# Nanobody variants against an NFACT RNA-binding domain-containing protein

The target is an NFACT RNA-binding domain-containing protein from a viral metagenome.

Target sequence: MKTTSVYIECIKTTIEYHIGGNAAENFDLIDNAEPNDIWFHVDGLPSAHIVASIPESMRLDKKQWLKIAKQGSVLCKQHSKYASQKNLPIVFTEIKNVEKTDVIGRVNITNQRTVYI

Starting nanobody, numbered sequentially along the chain: EVQLLESGGGEVQPGGSLRLSCAASGFTVSTASMSWYRQAPGKQREWVSVIIYTGIILYAESVKGRFTISRDNAKNTLYLQMSSLRAEDTAVYYCTSYVRKRPGTGDYEEYWGQGTLVTVKP

In silico complex, binder last:
């Protein structure tokens, strides 16, 4: 499991992004996350899971939240085998909308958004 | 139940062309993300191309402009048209599918074929 810290200028703070290296670590990311953390995945393809840790005390407007999500989507792409592509669909949602399945590393999600990068 | 059967591999001279096929059964190719991977002797398996279930097509940089991925929904078959082949394209080529188990979920099953060998003579 890897952790990458990214300073995000518009919120003047560093956000930690956690990256799963296998199916078991991907479930560990979810288990260690808070409900308002943001989960990321390449849509429709196998990829690492990423979780952005959002401090509970942080108050974010929509634009700030989307900046965190955009950075997480870039990291998700970078840690995929599709890192050099254009128009890659990345889905993200809050951890409270992510449910683990009986198959390790596989989840059900709701309220997702998609960006193409 | 799910099966992927690759065919069309063989020997070809540099600059030549081959068309690989992957006949699928147990699911509908148009509802899955379908990929080609390859593994050269002594190397790690690498991704070549994909049609995502949404219809988006992506290529690895090393094959862009030379390979074309496509599918025939009536035949439930995935294709890889390979052109301008080079010695470094020599590999076992694998068809893969990433099949969503239920609509609107992130629960997928991954399937692999047995591979077909492509040899580009030096």
């Amino acid at each position: 499991m890897k952790t990458t810290s990214v300073y995000i200028e518009c919120i003047k703070t560093t956000i930690e992004y956690h990256i799963g290296g296998n199916a078991a670590e991907n479930f560990d990311l979810i288990d260690n996350a808070e409900p308002n953390d943001i989960w990321f995945h390449v849509d429709g393809l196998p990829s690492a899971h990423i979780v952005a840790s959002i401090p509970e005390s942080m108050r974010l407007d929509k634009k700030q939240w989307l900046k965190i999500a955009k950075q997480g989507s870039v990291l998700c792409k970078q840690h995929s085998k599709y890192a050099s592509q254009k128009n890659l669909p990345i889905v993200f949602t809050e951890i409270k909308n992510v449910e683990k399945t009986d198959v390790i590393g596989r989840v059900n999600i709701t309220n997702q958004r998609t960006v193409y990068i | 139940e799910v099966q992927l059967l690759e065919s069309g591999g063989g020997e070809v001279q540099p600059g030549g062309s081959l068309r690989l096929s992957c006949a699928a059964s147990g699911f509908t190719v148009s509802t899955a993300s379908m990929s080609w991977y390859r593994q050269a002797p002594g190397k790690q398996r690498e991704w070549v191309s994909v049609i995502i279930y949404t219809g988006i097509i992506l290529y690895a940089e090393s094959v862009k402009g030379r390979f074309t991925i496509s599918r025939d929904n009536a035949k439930n078959t995935l294709y890889l048209q390979m052109s301008s082949l080079r010695a470094e394209d020599t590999a076992v080529y694998y068809c893969t599918s990433y099949v969503r188990k239920r609509p609107g979920t992130g629960d997928y099953e991954e399937y692999w074929g047995q591979g077909t060998l492509v040899t580009v003579k030096p």

All structures and effects described here were predicted computationally, and none was confirmed by experiment.

## The CDRs along the target's loops and strands

The first design changed the nanobody's serine 33 to isoleucine and tyrosine 108 to glycine. Ser33 had hydrogen-bonded to the backbone of target Gly44, while Tyr108 lay against Gly44 and bonded through its backbone to target Arg106. The pair was predicted to be harmless, and the starting sequence remained the current lead. The nanobody adopted a different pose, with Ile33 against Gly44 and Gly108 making no stable contact, so this said little about tolerance in the original pose.

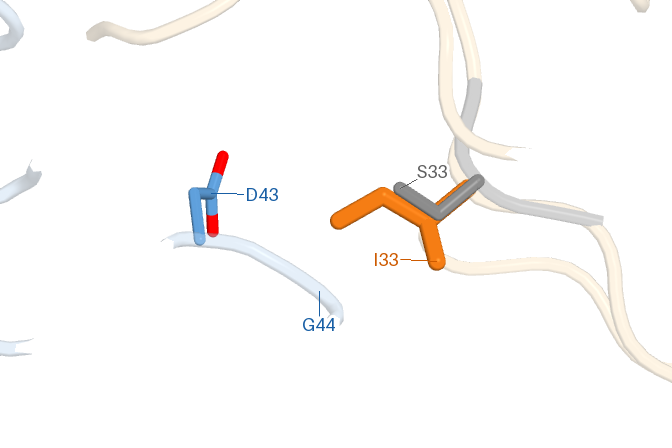
Serine 33 to isoleucine near target Asp43 and Gly44, with the old binder overlaid on the new pose (old side chain gray, new orange, target residues blue). These views use one predicted model apiece and draw its polar contacts as dashes; the text follows the consensus of the predictions, so the two can differ.

Next came isoleucine 52 to leucine and leucine 58 to asparagine, both in CDR2. Ile52 had rested on target Leu45 and Pro89, and Leu58 on target Gln85. Predicted affinity decreased sharply, and no reliable binding pose emerged. Either the altered branching at 52 or the added polarity at 58 could have disturbed the packing.

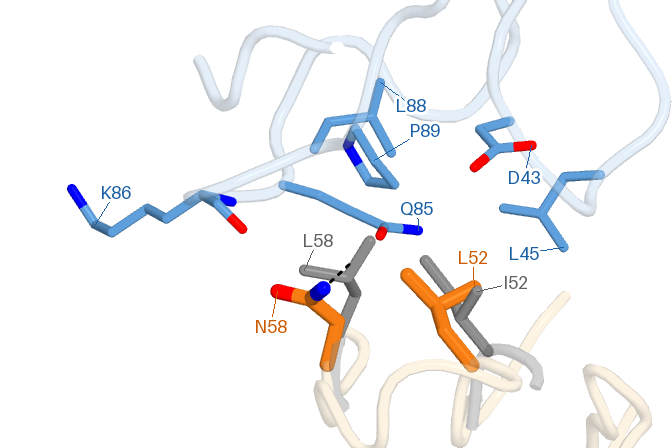
Isoleucine 52 to leucine and leucine 58 to asparagine, with target Leu45, Gln85 and Pro89.

In CDR3, glycine 106 to tryptophan was paired with tyrosine 108 to serine. Gly106 had only grazed target Val107, Asn108 and Ile109, while Tyr108 met target Gly44 and Arg106. The modelled interaction was about as strong as before, and neither mutation was kept. Trp106 reached target Trp39, His41, Val107 and Ile109, and Ser108 retained the backbone bond to Arg106. However, the Gly44 packing disappeared, as did binder Asp107's backbone bond to target Val107, so gains and losses may have cancelled.

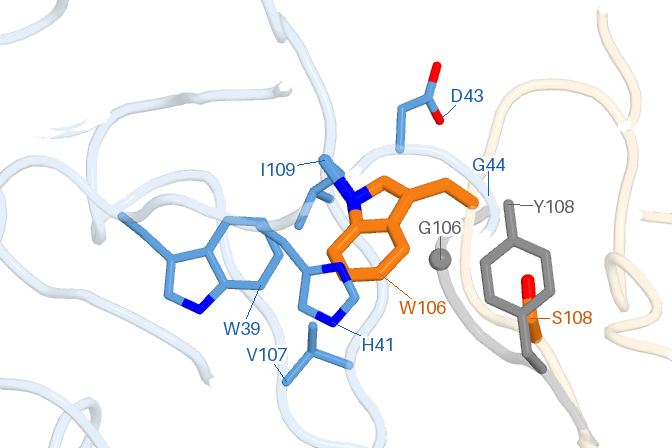
Glycine 106 to tryptophan and tyrosine 108 to serine, with target Trp39, His41, Gly44 and Ile109.

Another design combined isoleucine 52 to valine, at the contact with target Leu45 and Pro89, and tyrosine 59 to phenylalanine, where the binder's backbone bonded to target Gln85. This was expected to hurt, and the nanobody could not be placed confidently. Since phenylalanine can make the same backbone bond, the shorter side chain at 52 seemed the likelier cause.

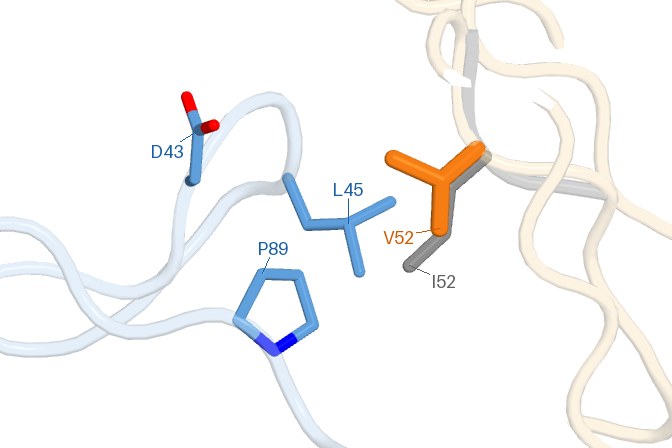
Isoleucine 52 to valine beside target Asp43, Leu45 and Pro89.

Tyrosine 53 to arginine came with lysine 101 to valine. Tyr53 had hydrogen-bonded to target Asp43 and leaned on Asp43 and Gly44, whereas Lys101 had no consistent partner. The modelled interaction got much weaker, leaving the pose uncertain. Arginine might seem a natural partner for aspartate, but it may have been unable to replace the ring's packing.

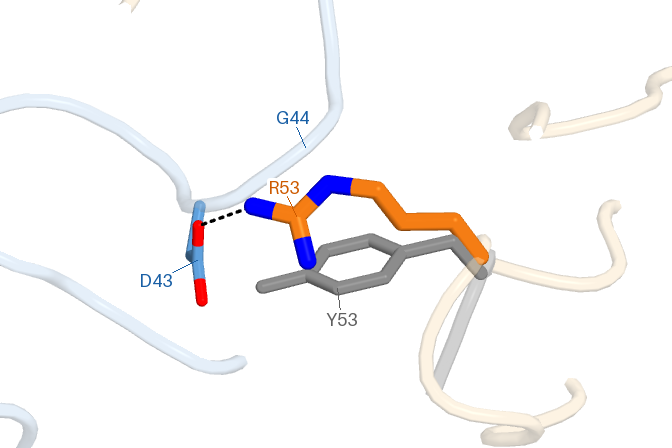
Tyrosine 53 to arginine beside target Asp43 and Gly44.

The next mutations were isoleucine 56 to methionine and leucine 58 to proline. Ile56 had touched target Pro89 and Tyr116, and Leu58 target Gln85. Predicted affinity was essentially unchanged, so the current lead stayed. The pose shifted, putting Met56 on target Lys86 while Pro58 still met Gln85. New packing by binder Ser33, Val50 and Tyr53 perhaps offset the hydrogen bonds lost from Ser33 and Tyr59.

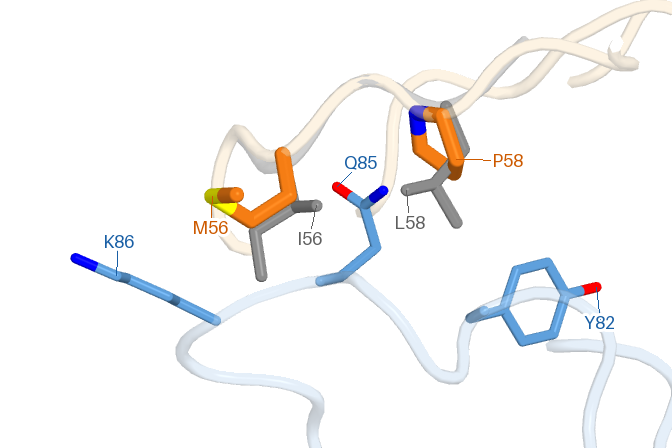
Isoleucine 56 to methionine and leucine 58 to proline near target Tyr82, Gln85 and Lys86, with the old binder overlaid on the new pose.

Isoleucine 56 to arginine altered the same contact with target Pro89 and Tyr116, this time alongside aspartate 107 to asparagine. Binder Asp107 had touched target Thr101 and shared a backbone hydrogen bond with target Val107. The combination was predicted to be very harmful and gave no dependable pose. Both mutations made the binder more positive, which may have suited this lysine- and arginine-bearing site poorly.

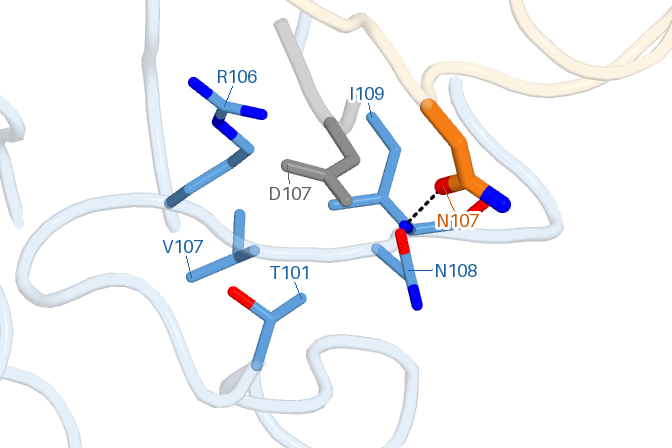
Aspartate 107 to asparagine near target Thr101, Arg106 and Val107.

Isoleucine 52 to phenylalanine was tested with glutamate 110 to threonine. Ile52 had sat against target Leu45 and Pro89, while Glu110 only skimmed target Pro46 and Arg106. A large decrease in predicted affinity followed. With no trustworthy pose to inspect, crowding by the larger ring was only a plausible explanation.

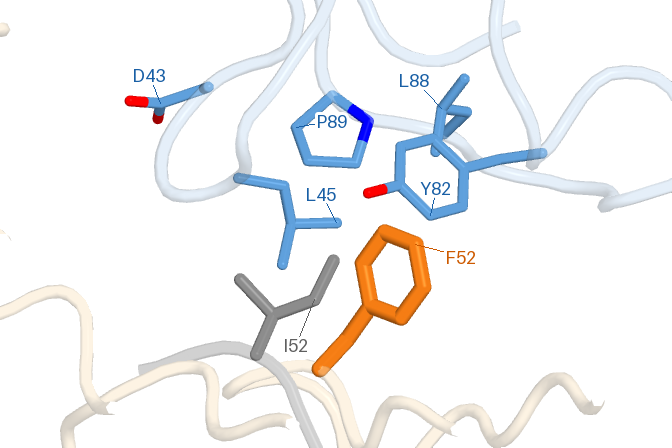
Isoleucine 52 to phenylalanine among target Leu45, Tyr82, Leu88 and Pro89.

## Around target Pro89, Trp39 and Gly44

Leucine 58 to phenylalanine was combined with glycine 106 to methionine. Leu58 had packed only against target Gln85, and Gly106 had scarcely reached target Val107, Asn108 and Ile109. The modelled interaction got stronger, and this design became the current lead.

Phe58 spread across target Gln85, Asn87, Leu88 and Pro89. Met106 covered target Trp39, His41, Val91, Val107 and Ile109 and formed a backbone bond with Val107, while binder Asp107 gained contact with target Arg106. Burying more nonpolar surface probably helped, though this design did not separate the two contributions.

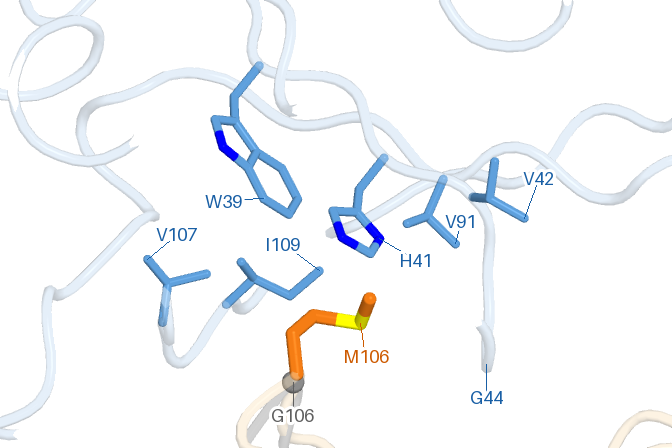
Glycine 106 to methionine among target Trp39, His41, Val91, Val107 and Ile109.

On that background came serine 33 to glycine and phenylalanine 58 to arginine. Ser33 had bonded to target Gly44, and Phe58 had covered the target patch from Gln85 to Pro89. These mutations were expected to hurt badly, and no convincing complex was modelled. Removing the hydroxyl, placing a charge against nonpolar residues, or both could account for that.

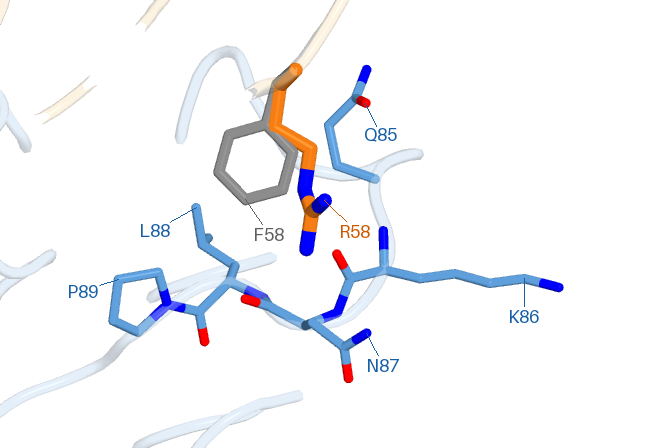
Phenylalanine 58 to arginine, overlaid on the earlier pose near target Gln85, Leu88 and Pro89.

Serine 33 to aspartate and tyrosine 53 to phenylalanine changed the residues hydrogen-bonded to target Gly44 and Asp43, respectively. Predicted affinity fell steeply, and the pose was unresolved. Both hydroxyls were gone, and the new carboxylate may also have been repelled by Asp43.

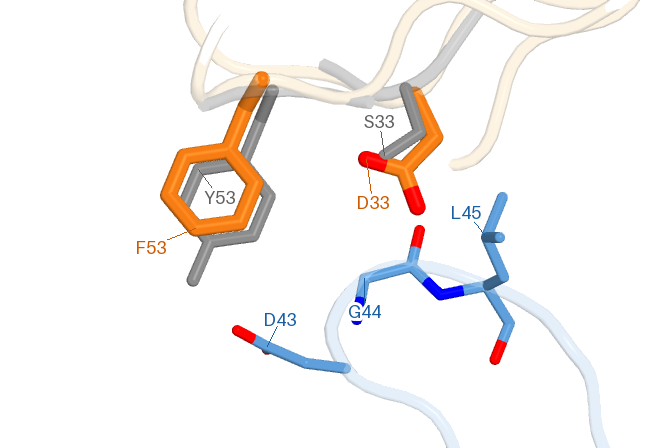
Serine 33 to aspartate and tyrosine 53 to phenylalanine, overlaid on the earlier pose near target Asp43 and Gly44.

The following design carried lysine 101 to valine and methionine 106 to phenylalanine. In the current lead, Lys101 lay near the similarly charged target Arg106, and Met106 occupied the patch around target Trp39. Predicted affinity increased greatly, and both mutations were carried forward.

Val101 only brushed Arg106. Phe106 lay against target Trp39, His41, Val91 and Ile109, and its backbone bonded to target Asn108 instead of Val107. Binder Asp107 also gained a backbone bond to Asn108. Relief of charge repulsion and a rigid ring suited to an aromatic patch may both have contributed. Val101's presence here also pointed to Arg53 as the likelier problem in their earlier pairing.

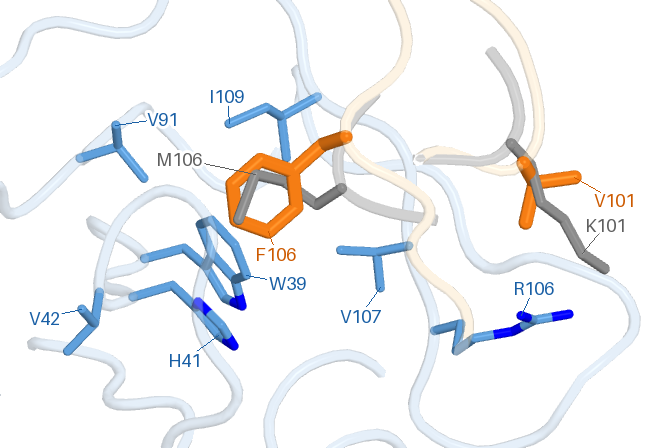
Methionine 106 to phenylalanine and lysine 101 to valine, with target Trp39, His41, Val91 and Arg106.

Serine 33 to leucine and isoleucine 52 to leucine then revisited the bond to target Gly44 and the packing against target Leu45 and Pro89. The modelled interaction became far weaker than the current lead's, with no credible pose. Leucine cannot supply serine's side-chain hydrogen bond, and this second setback involving Leu52 suggested that shape mattered there as well as hydrophobicity.

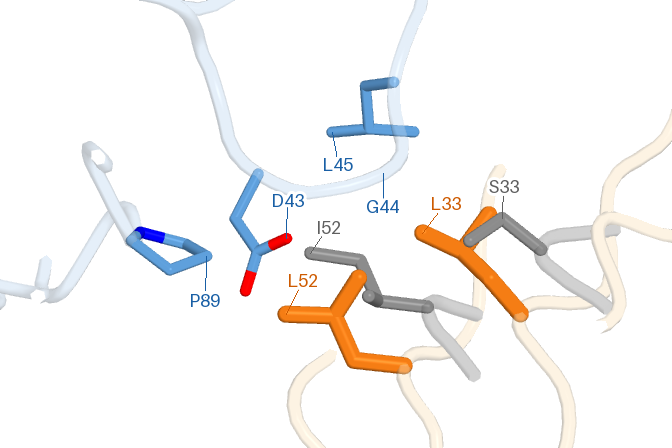
Serine 33 to leucine and isoleucine 52 to leucine near target Gly44, Leu45 and Pro89.

## CDR3 and the target strand around Asn108

Phenylalanine 58 to leucine accompanied aspartate 107 to asparagine. Phe58 had covered target Gln85 and Asn87 through Pro89. Asp107 had touched target Thr101, formed a salt bridge with Arg106 and made backbone bonds to Val107 and Asn108. The pair was predicted to be strongly harmful.

Leu58 kept only Gln85, and Asn107 hardly touched its former partners. Binder Thr105 and Phe106 also lost their hold on target Asn108, although binder Ile56 regained target Pro89. Removing the charge probably loosened CDR3 while the smaller residue at 58 covered less surface.

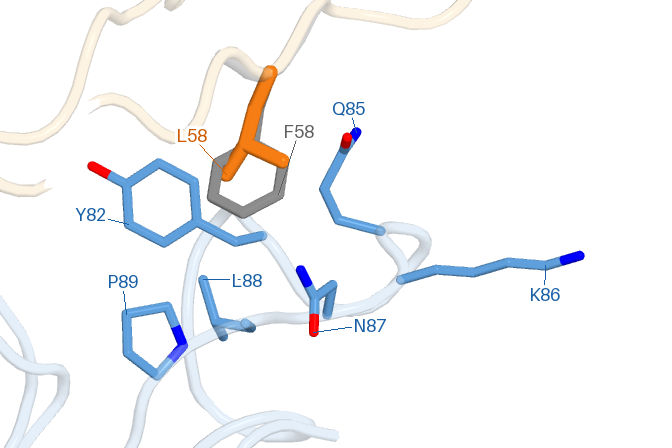
Phenylalanine 58 to leucine beside target Gln85, Asn87, Leu88 and Pro89.

Serine 33 to tryptophan and threonine 105 to histidine replaced residues that had bonded to target Gly44 and rested on target Asn108, respectively. Predicted affinity dropped heavily. No pose was reliable enough to explain why, though tryptophan may have been too bulky beside the target's backbone.

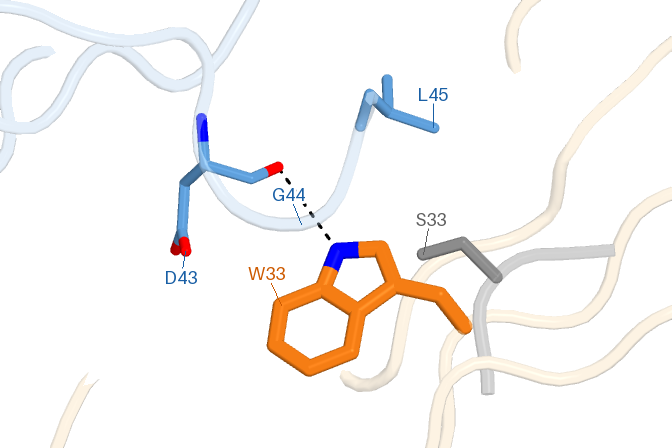
Serine 33 to tryptophan near target Asp43, Gly44 and Leu45.

Valine 29 to isoleucine was paired with phenylalanine 106 to glycine. Val29 had made no lasting contact, while Phe106 covered target Trp39, His41, Val91 and Ile109. The modelled interaction got much weaker. Ile29 likewise had no steady partner, and Gly106 merely grazed target Val107, Asn108 and Ile109, making loss of the ring the likely cause.

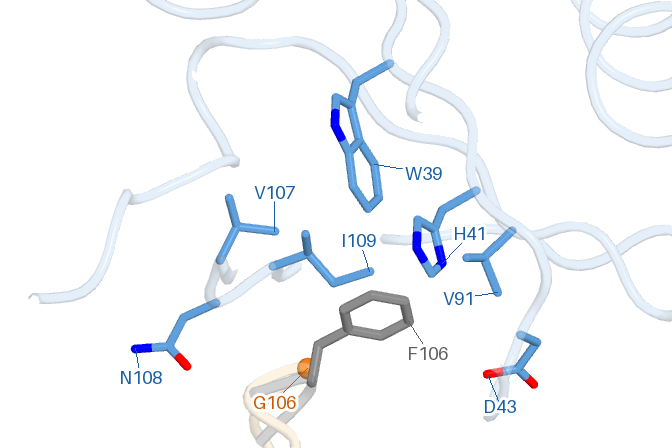
Phenylalanine 106 to glycine among target Trp39, His41, Val91 and Ile109.

## The whole interface

The best design overall carried leucine 58 to phenylalanine, lysine 101 to valine and glycine 106 to phenylalanine. Its predicted affinity was far above that of the starting nanobody, and its interface was modelled with moderate confidence.

Final sequence: EVQLLESGGGEVQPGGSLRLSCAASGFTVSTASMSWYRQAPGKQREWVSVIIYTGIIFYAESVKGRFTISRDNAKNTLYLQMSSLRAEDTAVYYCTSYVRVRPGTFDYEEYWGQGTLVTVKP

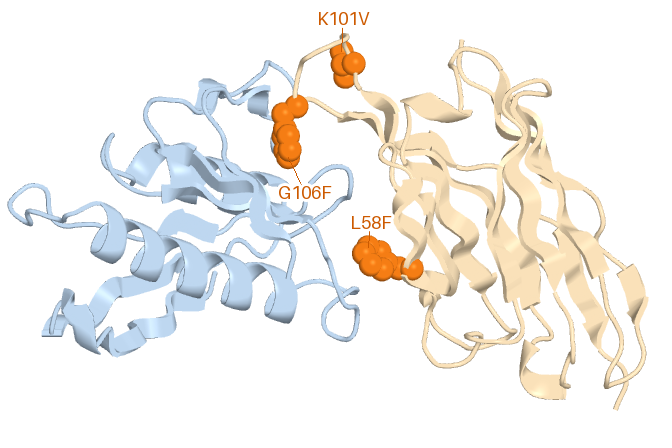
The final complex, with the target pale blue, the binder pale orange and side chains that differ from the start as orange spheres.

The predictions favored phenylalanine at binder position 106, against the target's Trp39 patch, and at 58, across target Gln85 and Asn87 through Pro89. Near target Arg106, they favored an acidic residue at binder position 107 and an uncharged one at 101. They also favored keeping the binder's small, polar Ser33 and aromatic Tyr53 for hydrogen bonds to target Gly44 and Asp43, and its Ile52 against target Leu45 and Pro89. Binder Tyr37, Trp47, Tyr98 and Glu109 made further contacts but were never varied.

Because mutations came in pairs, these individual preferences remain inferences. With that caveat, the predictions argued against reshaping Ile52, replacing Ser33, putting polar or charged side chains at 58, adding positive charge at the interface, or leaving position 106 without a large hydrophobic side chain.